# Fitting a nanobody to an archaeal thioredoxin domain

The nanobody covers a mixed surface on an archaeal thioredoxin domain-containing protein: an acidic loop and strand, neighbouring helices, and the C-terminal tail. Every structure and effect on binding here comes from computation, not measurement.

Target: MEEARDPDAFRRIVLESPEPAVVMFWATWCPFCRRFKSEFERLRDELRARFVSVFLDDESNPLWEDYAVDVVPTIALFRDGEIIERENGVLGYGIDRAMARAFADRAVRRLSGGIGSQPR

Starting nanobody: QLQLVESGGGLVQAGGSLRLSCTASGRTGSMGWFRQGPGKEREFVARITWATGTTYYADSVKGRFTISRDNAKNTLYLQMNSLKSEDTAVYYCAASTPATSFEDVESLSWGKGTRVTVSS

Numbering runs sequentially along each chain, without an antibody scheme. Edited residues belong to the nanobody, and the partners they touch belong to the target. Each design builds on the running best.

## The acidic strand and the tail

Q: Ser30 hydrogen-bonds to Glu82, and Thr52 to the Asp80 backbone. Would S30G/T52Q make a poorer binder?

A: No, a far better one is predicted, and it becomes the running best. Gly30 and Gln52 make backbone hydrogen bonds with the same partners, and nanobody Trp50 gains one with Glu82. Glycine may let the strand settle closer.

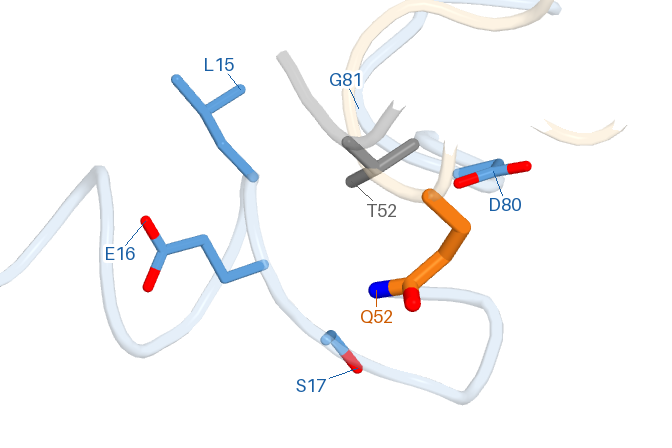
T52Q near target Glu16 and Asp80, with the old side chain gray, the new one orange and target residues blue. The close-ups each come from a single predicted structure, whose polar contacts are dashed; a bond that most other predictions lack is treated as absent in the text.

Q: Glu103 forms salt bridges with Arg79 and Arg110, while Val105 rests against Pro119 and Arg120. Does E103W/V105E improve affinity?

A: No, predicted affinity drops. Trp103 lies along Arg110 and the tail, while Glu105 only grazes Arg120. The new packing probably cannot repay the lost charge pairs and valine contacts.

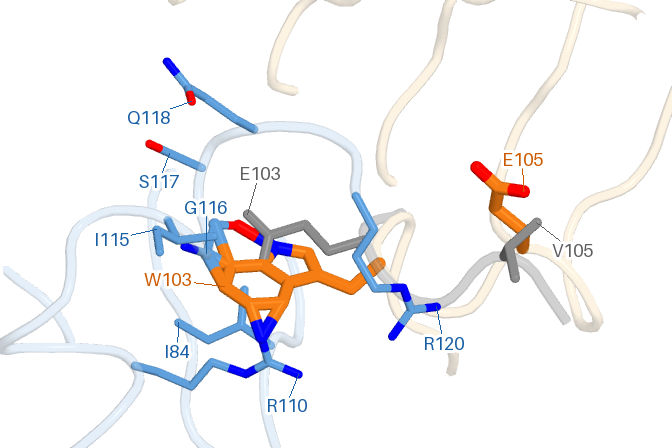
E103W/V105E beside target Arg110, Ile115 and Arg120.

Q: Trp50 touches Leu15, Gly81 and Glu82, and Glu103 pairs with Arg79 and Arg110. What does W50A/E103D do to the complex?

A: It strengthens it in the model, and both edits carry forward. Ala50 keeps the backbone bond to Glu82. Asp103 gives up Arg79, holds Arg110 and adds a backbone bond with Arg120, perhaps because a shorter acid draws the tail nearer.

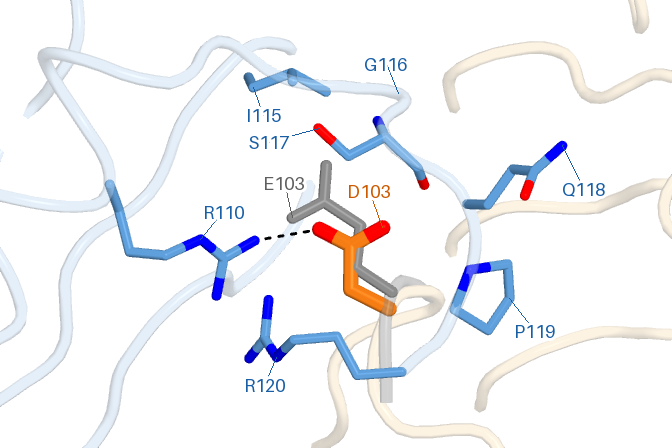
E103D beside target Arg110 and Arg120.

Q: Arg47 forms a salt bridge with Glu82, and Ala51 bonds backbone to backbone with Asp80. Does R47Y/A51K leave binding better or worse than the running best?

A: Far worse, by prediction. No reliable pose emerges, so a lost charge pair or crowding by lysine is only a guess.

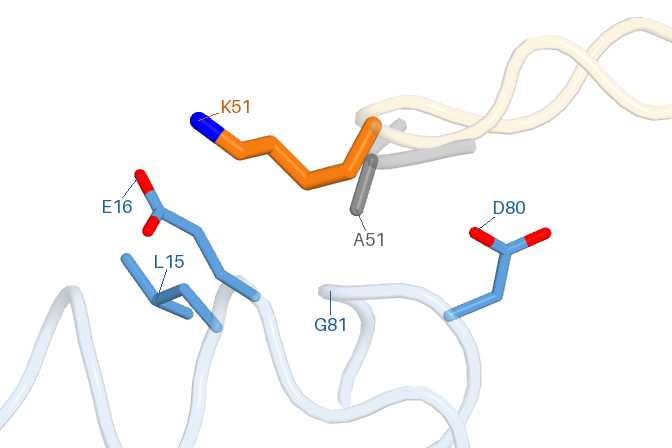
A51K near target Leu15 and Asp80.

Q: Gly29 skims Glu82, while Asp103 holds Arg110 and Arg120. Suppose G29V/D103E were present: would binding suffer?

A: Yes, it is predicted to. Val29 meets Glu82 and Glu103 keeps the Arg110 bridge, but the Arg120 backbone bond disappears, again suggesting that the shorter acid fits better.

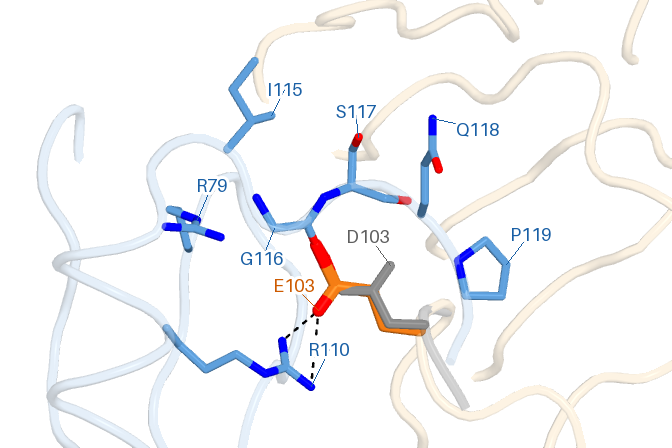
D103E beside target Arg110 and Ser117.

## Around target Glu82

Q: Arg47 pairs with Glu82, and Gly53 has no lasting partner. Does R47L/G53E improve affinity?

A: No, computed affinity falls sharply. Leu47 only brushes Gln118, Glu53 finds no partner, and nanobody Ala51 loses its Asp80 bond. Leucine's inability to replace the salt bridge is a likely cause.

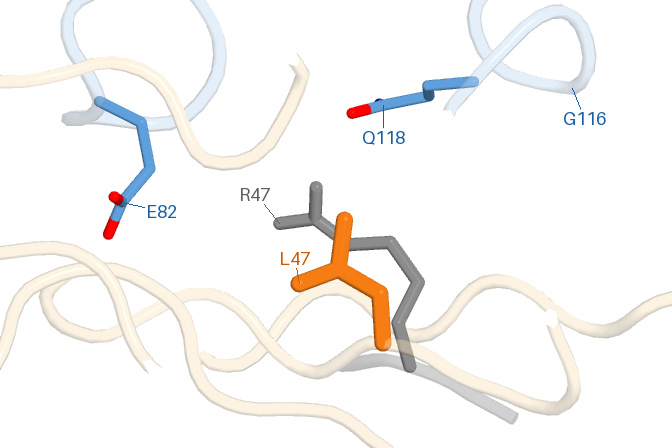
R47L near target Glu82 and Gln118.

Q: R47N/Y56Q replaces that same arginine and the tyrosine resting on Ile115. What happens to the strength of the complex?

A: The modelled complex weakens greatly. Both new residues merely skim the tail, and the Glu82 bridge is gone. Asparagine seems a poor substitute, lacking arginine's reach and charge.

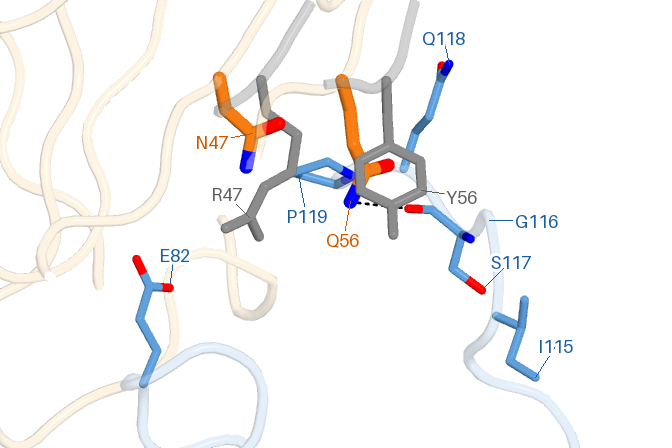
R47N/Y56Q with target Glu82, Ile115 and Pro119.

## The helix at target Tyr67

Q: Ala99 sits against Tyr67 and makes a backbone bond to Arg86, while Phe102 contacts Pro119. Is binding better or worse with A99R/F102I?

A: Much worse, the model predicts, and it cannot place the nanobody with confidence. Arginine may crowd the helix, but no contacts are available to confirm that.

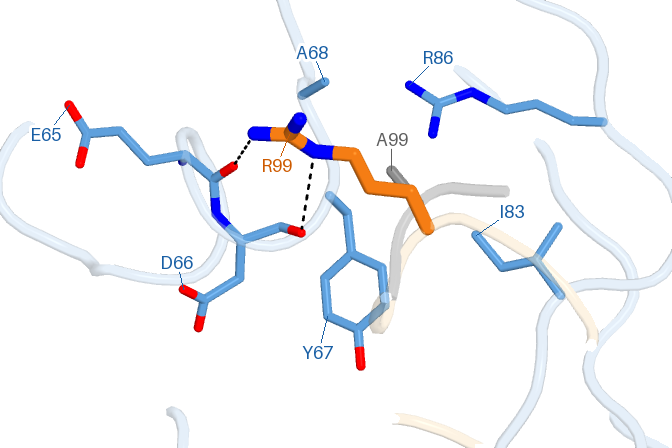
A99R near target Tyr67 and Arg86.

Q: Ala50 bonds to Glu82, and Ala99 engages Tyr67 and Arg86. Would A50R/A99Q make a poorer binder?

A: Yes, a poorer one is expected. Arg50 keeps alanine's contacts without gaining a salt bridge. Gln99 touches Tyr67 and Ala68 but loses Arg86, so extra bulk may displace the backbone.

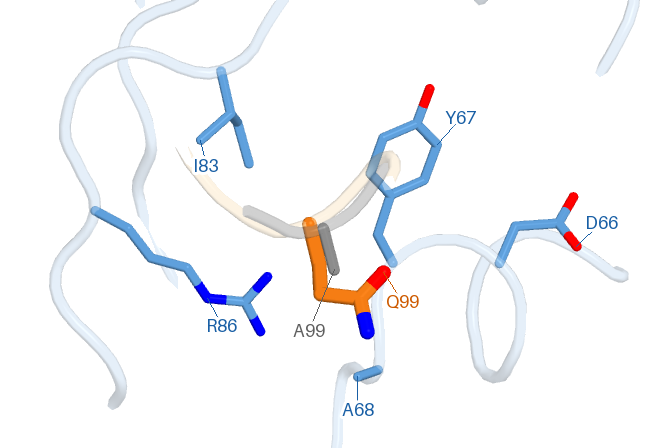
A99Q beside target Tyr67, Ala68 and Arg86.

## The target's Asp80 loop and its surroundings

Q: Gln52 lies against Asp80, and Ser107 makes no consistent contact. Does Q52T/S107E raise affinity?

A: No, modelled affinity drops. Thr52 still meets Asp80 and Glu107 remains unengaged, so the contacts leave this unexplained.

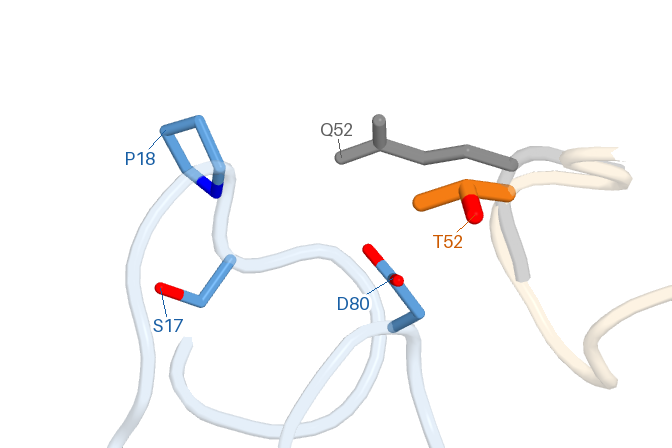
Q52T near target Pro18 and Asp80.

Q: Gly30 lightly touches Glu82, and Val105 leans on Pro119 and Arg120. What does G30D/V105L do to the complex?

A: It is predicted to weaken it severely, leaving no dependable pose. An aspartate beside Glu82 could bring both crowding and repulsion, though leucine may contribute.

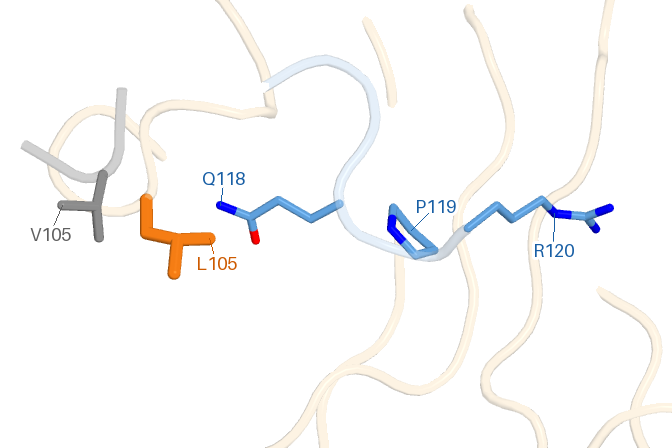
V105L beside target Pro119 and Arg120.

Q: With Gly30 near Glu82 and Gln52 against Asp80, does G30S/Q52R leave binding better or worse?

A: Far worse in the prediction. Ser30 hydrogen-bonds to Glu82, and Arg52 bridges to Asp80 and bonds to the Glu16 backbone. However, nanobody Thr49 and Ala50 lose packing and Ala51 loses its backbone bond, suggesting that the new links cost a close fit.

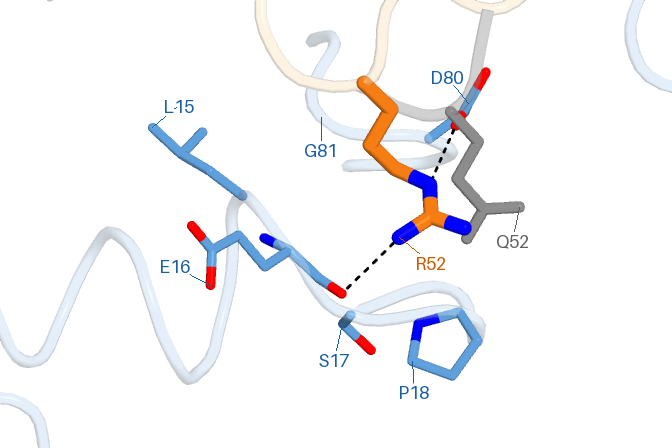
Q52R with target Glu16, Pro18 and Asp80.

Q: Arg27 contacts Asp66, and Gln52 contacts Asp80. Would R27Y/Q52D give a poorer binder?

A: Yes, much poorer by prediction, with an uncertain placement. Removing a positive charge and adding a negative one plausibly clashes with these acidic partners.

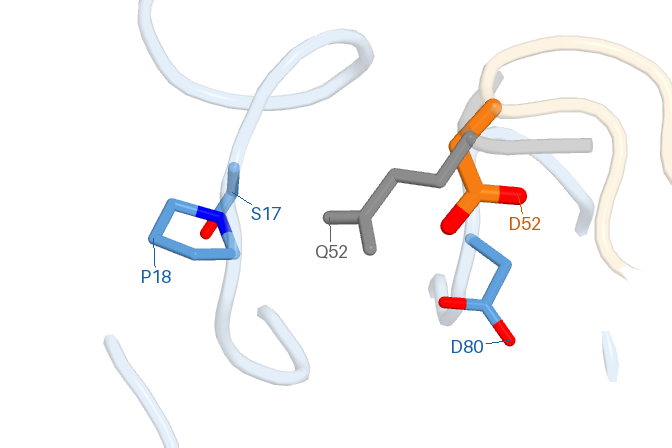
Q52D near target Pro18 and Asp80.

Q: Ile48 hardly reaches Glu82, while Tyr56 rests on Ile115. Does I48V/Y56R improve affinity?

A: No, predicted affinity is about steady, and the running best stays. Val48 remains marginal and Arg56 only grazes Ile115, but nanobody Thr54 now meets that residue, possibly compensating.

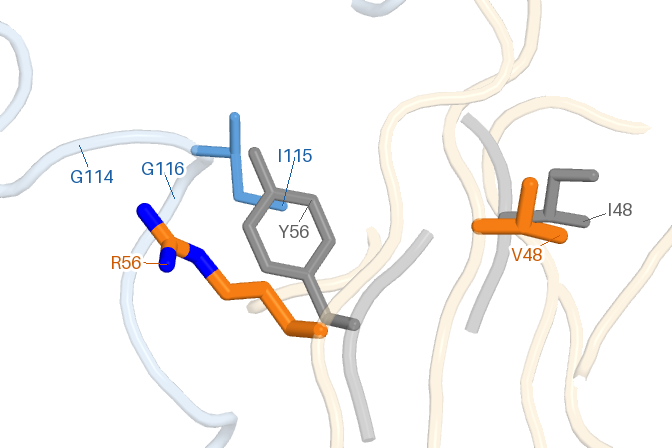
I48V/Y56R with target Gly114, Ile115 and Gly116.

Q: Gln52 touches Asp80, and Pro98 touches Tyr67. How does Q52I/P98I affect the complex?

A: It weakens the computed complex. Both contacts survive and Ile98 adds Asp66, so they offer no clear explanation. Losing proline's rigidity or glutamine's polarity might matter.

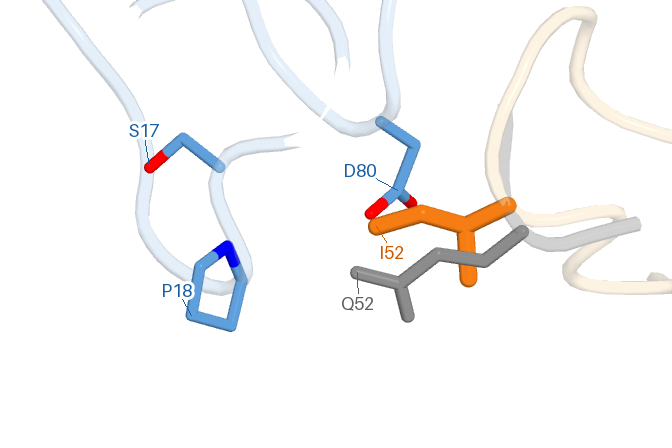
Q52I near target Pro18 and Asp80.

Q: Ala51 nestles against Asp80 and bonds to its backbone, while Glu106 has no regular partner. Is binding better or worse with A51G/E106D?

A: Better, as modelled, and this becomes the running best. Gly51 keeps the backbone bond without the packing, and Asp106 stays unengaged. Glycine may ease the turn, though the contacts do not establish why the pair helps.

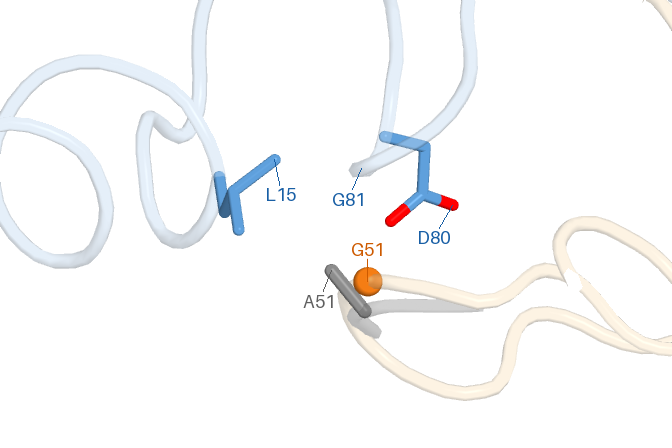
A51G beside target Leu15, Asp80 and Gly81.

Q: Gly30 skims Glu82, and Tyr56 lies on Ile115 and Ser117. Would G30W/Y56Q make a poorer binder?

A: Yes, a far poorer one is predicted, with no trustworthy pose. Tryptophan may not fit beside the strand, and glutamine may sacrifice packing against the tail.

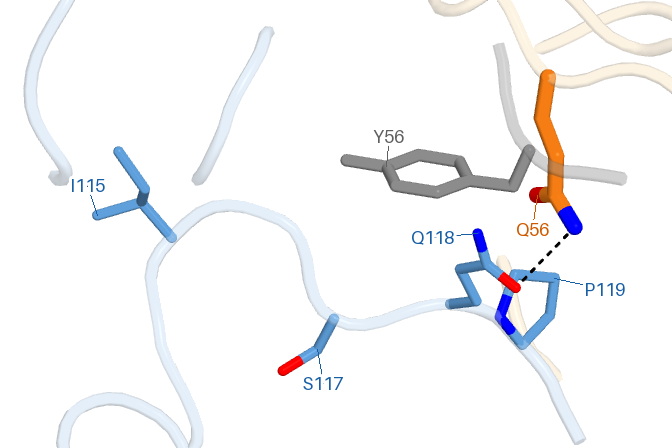
Y56Q near target Ile115 and Ser117.

## What this surface wants

The best design carries S30G/W50A/A51G/T52Q/E103D/E106D and is predicted to bind far better than the start, with a confidently modelled interface.

Final nanobody: QLQLVESGGGLVQAGGSLRLSCTASGRTGGMGWFRQGPGKEREFVARITAGQGTTYYADSVKGRFTISRDNAKNTLYLQMNSLKSEDTAVYYCAASTPATSFDDVDSLSWGKGTRVTVSS

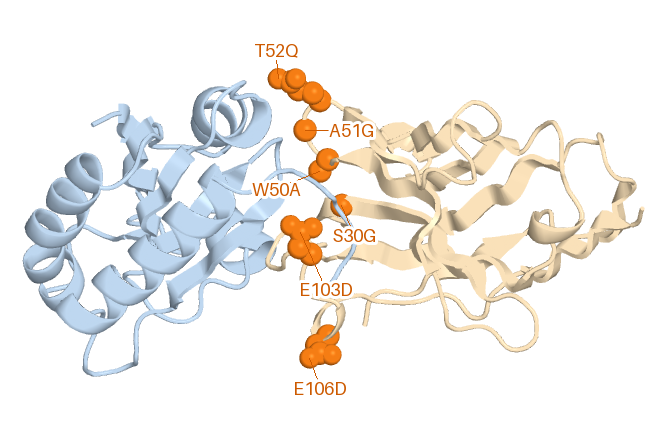
The final complex, with the target pale blue, the nanobody pale orange and side chains that differ from the start as orange spheres.

Because the edits come in pairs, individual preferences are inferences. At the target's Asp80 and Glu82, the predictions favor nanobody Arg47 for its salt bridge, small residues at 30, 50 and 51, and neutral, polar Gln52. Together these appear to allow close backbone hydrogen bonding.

On the flanks, they favor the short acid Asp103 against target Arg110 and Arg120, nonpolar Phe102 and Val105 against target Pro119, and compact Pro98 and Ala99 against target Tyr67. Nanobody Arg27 pairs with target Asp66, while nanobody Tyr56 covers target Ile115 but seems replaceable by arginine.

The predictions argue against replacing the nanobody's Arg47, enlarging positions 30 or 99, or putting a charge at 52. Added side-chain contacts seem a poor trade here when they cost the backbone bonds to target Asp80, Arg86 or Arg120.